# Tuning a minibinder against a bacterial histone

The target is a histone from a Chloroflexota bacterium.

Target sequence: MSESTNELRKAARAAAKDVRKLADRHLPELRKSTKAIIDKDLPRVRATVRKELPKAIEAVREELPKAVEAFKKELRRRKGR

Starting binder: MSRSEKLRFVEEFERRLERIVESIFRRLARRIEREHGPEGGLVQALLVEESAEEVRRLKEEALEAALEALEE

The structures and binding changes described here are all computed predictions, not measurements.

## Around target V68

The first trial is A62->V, in the binder's second helix. Put simply, the swap is predicted to make the binder stick less tightly. A62 only grazes target L64 and V68, and the larger valine settles against both, but binder A65 loses its own contact with V68. A branched side chain may take up room the helices need to sit close together. The starting design remains the incumbent, the best design so far and the one each new swap is made on.

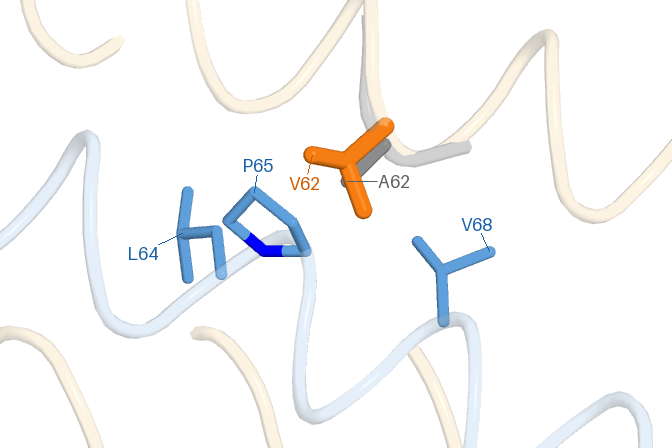
A62->V near target L64, P65 and V68, with the old binder laid onto the new pose, the old side chain in gray, the new one in orange and target residues in blue. Only one of the repeated predictions is pictured each time, with dashes for its possible hydrogen bonds; the text follows the consensus of the predictions, so the two can differ.

Next comes F13->W, in the binder's first helix. Its predicted consequence for complex formation is a large loss. F13 rests against target A67, V68 and F71, a hydrophobic patch well suited to a phenyl ring. With tryptophan, the binder cannot be placed on the target with any confidence, so there are no new contacts to read. The double ring may simply be too big for this spot.

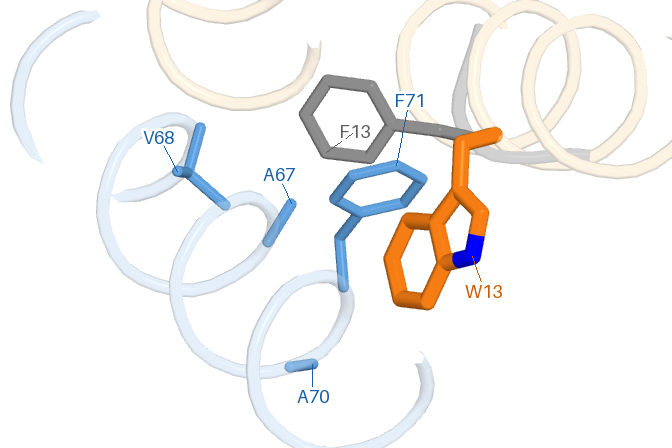
F13->W with target A67, V68, A70 and F71.

F13->M, at the same position, gives no real change in predicted binding. Methionine covers target A67, V68 and F71 just as phenylalanine does. Elsewhere, binder R16 and E39 gain salt bridges to target E74 and R44 respectively, and binder L17 meets target L64, while binder F9 lets go of E74. The patch seems to accept a hydrophobic side chain of the right size, aromatic or not. The incumbent keeps F13.

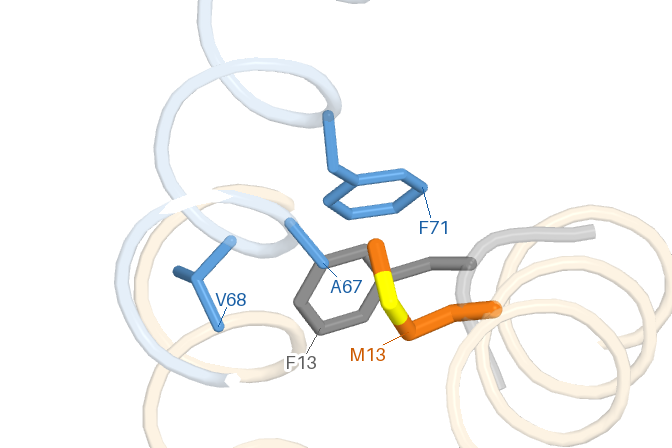
F13->M with target A67, V68 and F71.

## Near the binder's two ends

The computed verdict on R3->K is essentially unchanged binding. Binder R3 lies against target S4 and E7 and forms a salt bridge with E7. Lysine keeps the positive charge and the S4 contact but no longer engages E7. Further along, binder H36 gains a backbone hydrogen bond with target R44, and binder L63 reaches target A16. Either the salt bridge is worth little or these gains offset it, and R3 stays.

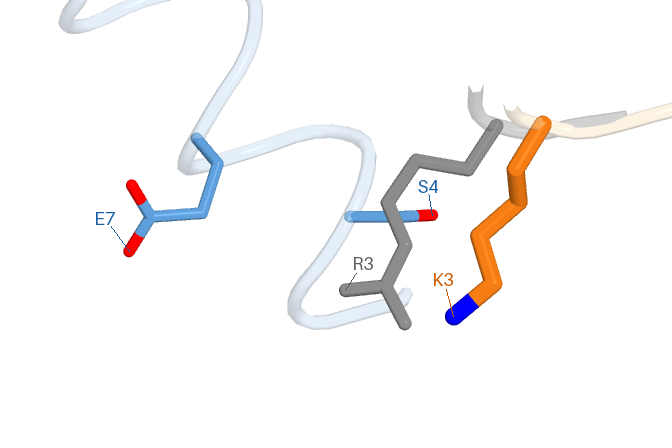
R3->K beside target S4 and E7.

In the E72->D variant, predicted recognition of the target is intact, but no better. E72, the binder's last residue, only brushes target K79. The shorter aspartate makes a backbone hydrogen bond with that lysine, while binder L63 loses touch with target A12. Chain ends tend to be mobile and exposed to water, which may be why a hydrogen bond here earns so little.

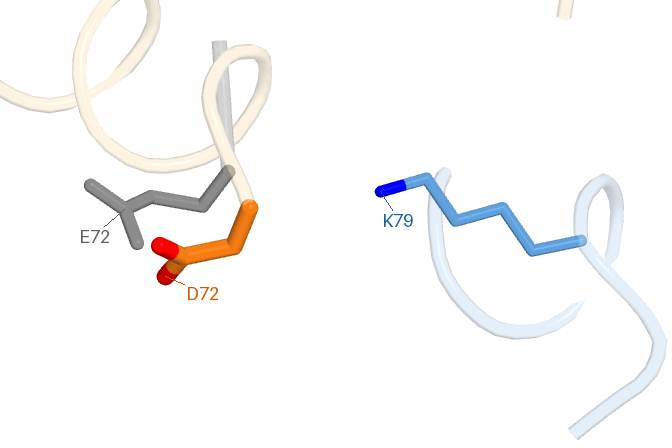
E72->D beside target K79.

With E72->T, the binder is expected to stick much as before. Threonine removes the side chain's negative charge and, like glutamate, makes only glancing contact with target K79. Taken with the aspartate result, this suggests that little depends on the charge or length of this side chain. Neither swap is carried forward.

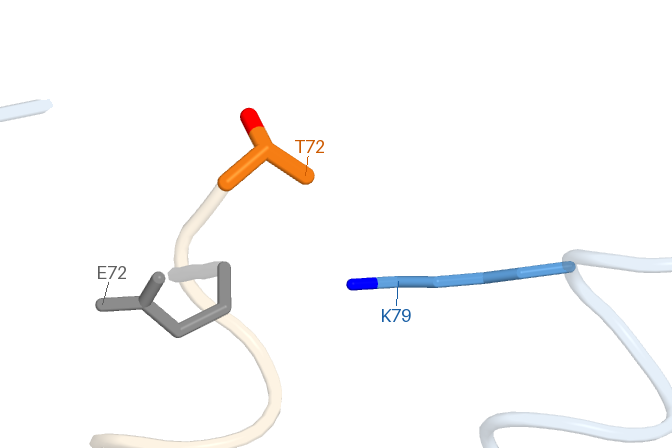
E72->T beside target K79.

For F9->M, the modelled effect on complex formation is a gain. Binder F9 sits against target F71, E74, L75 and R78, and methionine touches the same residues, so the contacts alone do not explain the difference. This surface mixes hydrophobic groups with long charged side chains, and a flexible methionine may follow its shape more closely than a rigid ring can. The design with M9 becomes the incumbent.

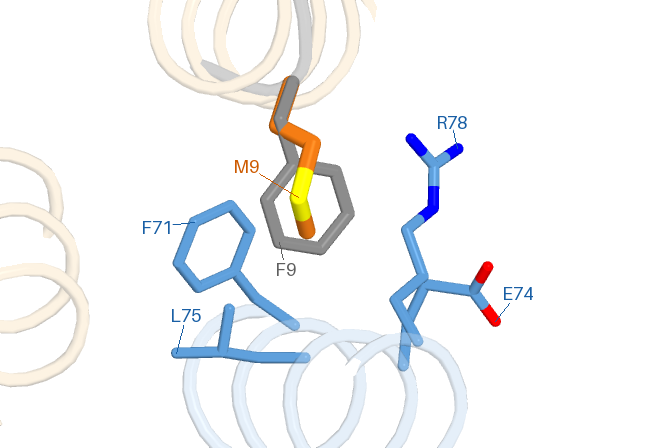
F9->M among target F71, E74, L75 and R78.

## Toward target E52, L53 and L64

E35->R yields a binder predicted to be about as good as the incumbent. The swap reverses a charge late in the first helix, yet neither glutamate nor arginine holds a lasting contact with the target. Without a steady partner, the sign of the charge probably matters little, and E35 stays.

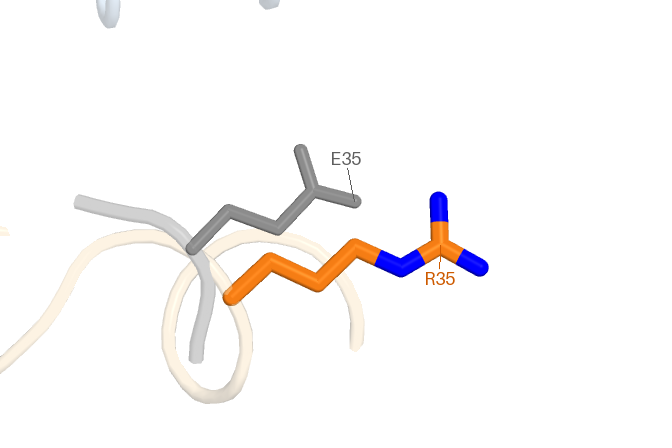
E35->R, with no target residue close enough to be drawn.

The verdict on E50->Q is improved predicted binding. In the incumbent, binder E50 lies against target L53 and forms a salt bridge with target R46. Glutamine, similar in shape but neutral, keeps the L53 contact and gives up the bridge. The binder shifts: its V43 now meets target V45 and T48, and its L47 reaches target E52, while its I32 leaves T48.

A plausible reading is that a neutral amide is easier than a charge to tuck beside a leucine, letting the second helix settle along this stretch of the target. Q50 joins M9 in the incumbent.

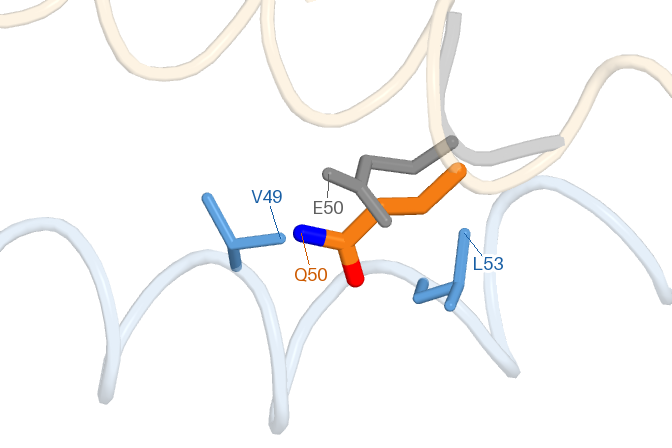
E50->Q near target V49 and L53, with the old binder laid onto the new pose.

In the L17->V variant, modelled recognition of the target holds steady. Binder L17 skims target L64 and A67, whereas valine makes firmer contact with L64. That same target leucine gains binder A62 as a partner and loses binder K59. The packing appears to be redistributed with no net benefit, so the incumbent keeps L17.

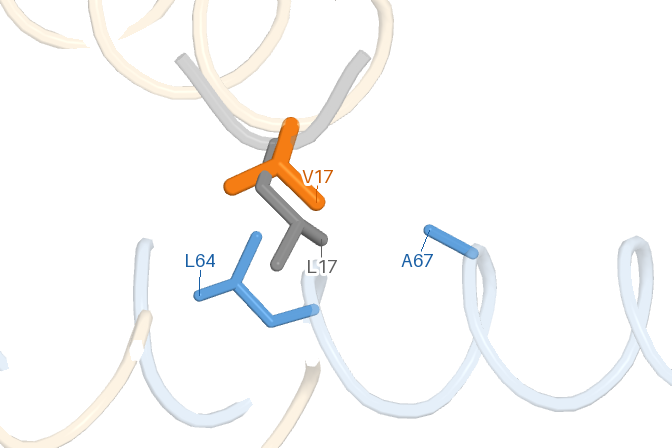
L17->V with target L64 and A67.

Put simply, I32->M makes the binder stick more tightly in the prediction. Binder I32 hardly reaches target E52, but methionine lies against it, and the binder's position adjusts. Being longer and unbranched, methionine can probably reach the carbon stem of the glutamate, a reminder that even charged residues offer some nonpolar surface. The incumbent now carries F9->M/I32->M/E50->Q.

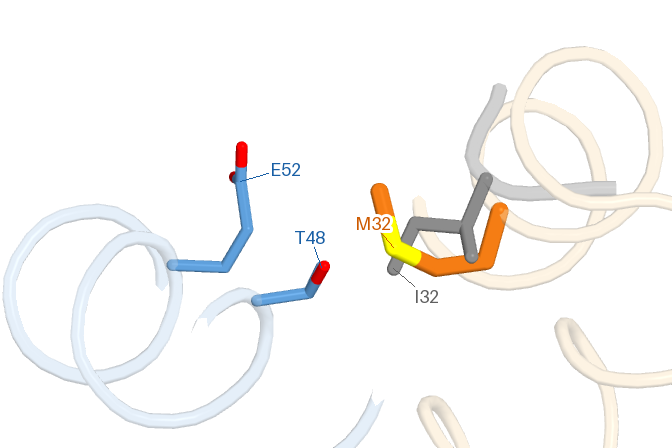
I32->M near target T48 and E52, with the old binder overlaid on the new pose.

## Around target V60

For V21->A, the computed consequence for complex formation is a loss. In the incumbent, binder V21 touches target V60 and L64 only lightly, and alanine has no lasting contact at all. Even that light touch may help fill the hydrophobic seam between the two proteins, or the valine may brace neighbouring binder side chains. V21 stays.

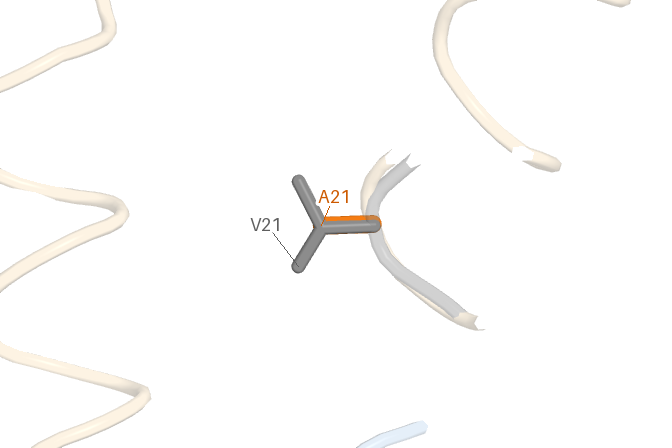
V21->A, with the old binder laid onto the new pose and no target residue close enough to be drawn.

L58->Y gives a worse binder in the prediction. Binder L58 nestles against target V60 and R61. Tyrosine keeps only R61, and the salt bridge from binder E54 to that arginine disappears too. The bulky ring with its polar tip seems a poor fit where leucine can reach the valine and still leave the neighbouring charge pair undisturbed. The swap is dropped.

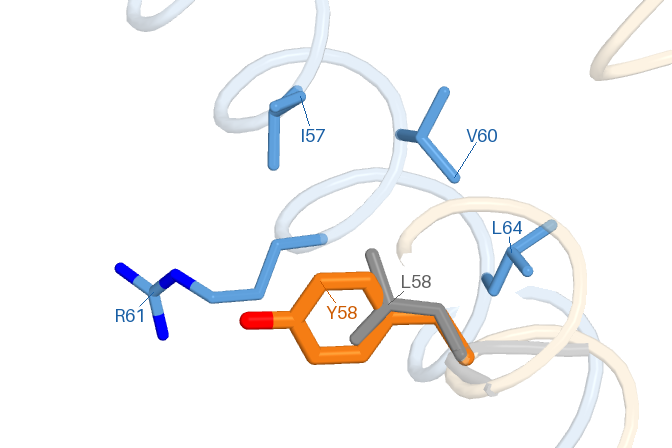
L58->Y among target I57, V60, R61 and L64, with the old binder overlaid on the new pose.

## Along the binder's second helix

Q50->E puts the original glutamate back, now with M32 present, and the predicted verdict is reduced binding. Both side chains lie against target L53. Glutamate also forms a salt bridge, this time with target K35, and binder E35 no longer sits close to the like charge of target E52. Both changes look helpful, so the contacts do not account for the loss.

Still, glutamine has come out ahead in both directions, although glutamate finds a salt bridge each time. That fits the idea that pulling a charge partly out of water here costs more than the pairing repays. Q50 stays.

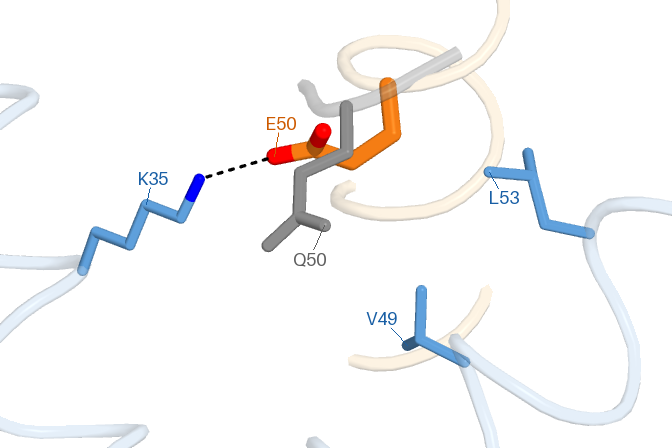
Q50->E with target K35, V49 and L53.

In the L70->A variant, recognition of the target is predicted to be intact. Binder L70 leans on target F71 and L75, while alanine only just reaches L75. The binder also shifts, bringing its K6 near the like charge of target K79. The contacts do not show why this is tolerated, though binder M9, which covers F71 and L75 in the incumbent, may make the leucine dispensable. With nothing gained, L70 is retained.

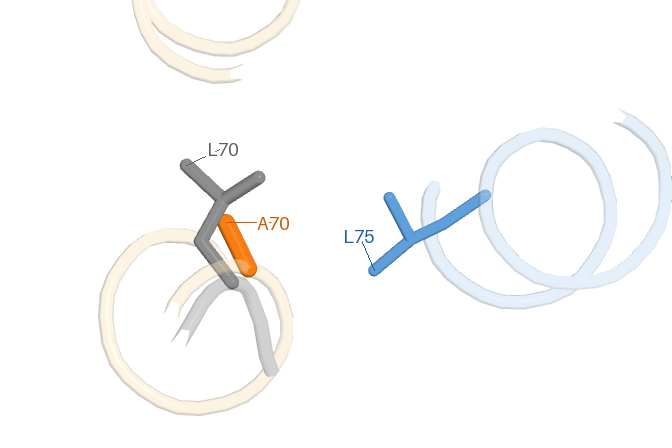
L70->A beside target L75, with the old binder laid onto the new pose.

With S51->H, the binder is expected to hold the target less tightly. Binder S51 sits against target I57, and histidine extends to target L53 as well. The binder moves, so that its I24 meets target A56 and its F25 meets L53 and I57. Binder E35 also leaves the like charge of target E52, but binder M32 loses its contact with E52, and the salt bridge between binder E39 and target R44 breaks. The larger side chain may lever the binder away from contacts worth more than the new ones. The incumbent keeps serine.

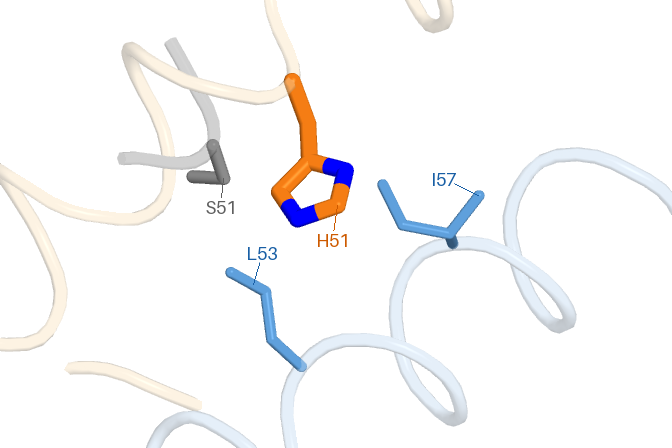
S51->H with target L53 and I57.

E60->A makes no appreciable difference to modelled complex formation. Neither the binder's glutamate nor the alanine keeps steady contact with the target, although the pose does move. Both residues sit comfortably in helices, so the swap probably disturbs little that matters. It is not carried forward.

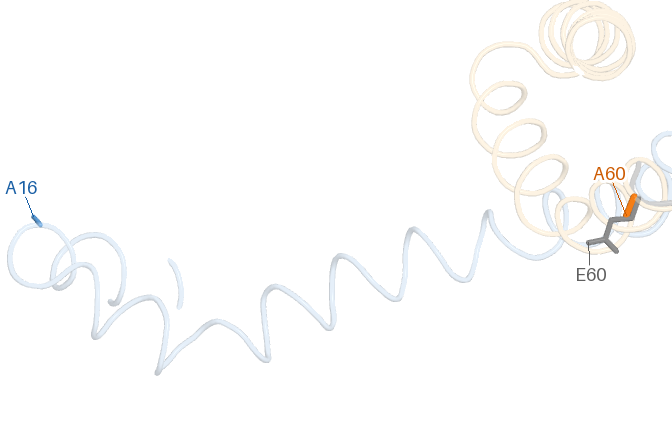
E60->A, shown with target A16.

E49->N brings essentially no change in predicted binding. In the incumbent, binder E49 has no lasting partner on the target, and the shorter, neutral asparagine finds none either. Removing a negative charge thus seems to help only in particular places, such as neighbouring position 50, where the side chain lies against the target. E49 stays.

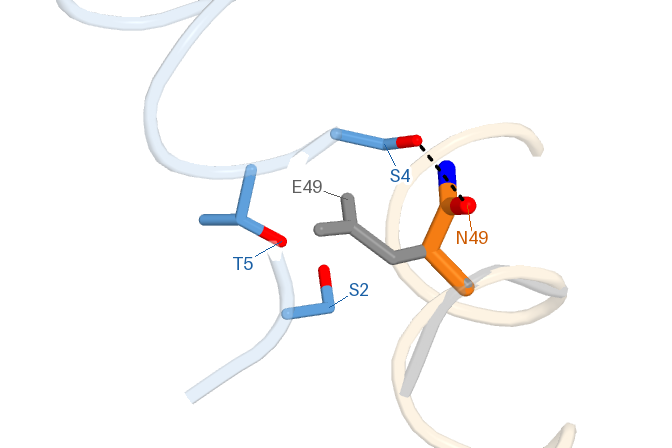
E49->N, shown with target S2, S4 and T5 and with the old binder laid onto the new pose.

## The whole interface

The best design overall is F9->M/I32->M/E50->Q. It is predicted to bind far better than the starting design, and its interface is modelled with confidence.

Final binder: MSRSEKLRMVEEFERRLERIVESIFRRLARRMEREHGPEGGLVQALLVEQSAEEVRRLKEEALEAALEALEE

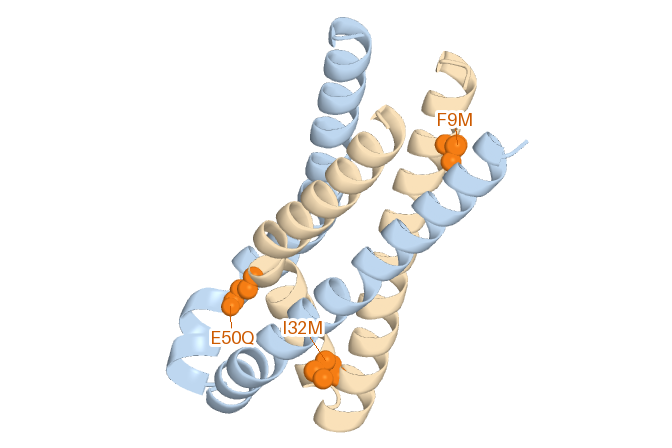
The whole final complex, with the target in pale blue, the binder in pale orange and the side chains that differ from the start as orange spheres.

The predictions favor a binder that lays a long, mostly hydrophobic face along the target's helical stretch from V45 to R78. At one end, binder M9 and F13 cover the patch around target F71. In the middle, binder I20, I24, F25, V55 and L58 line the run from target A56 to L64. At the other end, binder L42, V43, L46 and L47 cover target V45, V49 and L53. Salt bridges accompany this seam, from binder R31, E39 and E54 to target E52, R44 and R61 respectively. Most of these positions were never swapped, so their roles are read from the modelled structure alone.

Among the positions tested, the predictions favor flexible methionine at binder positions 9 and 32, and neutral glutamine over glutamate at 50. Position 13 accepts phenylalanine or methionine, 21 does better with valine than alanine, and 58 prefers leucine to tyrosine. Positions 51 and 62 do better with their small serine and alanine. Swaps at the binder's tips, or at positions with no steady partner, make little difference.

The main thing the predictions warn against is extra bulk within the seam, as with W13, H51, Y58 or V62, along with trimming V21. An added contact or salt bridge is no guarantee of tighter predicted binding: this target appears to favor side chains that fit their own spot and let the rest of both helices lie snugly against it.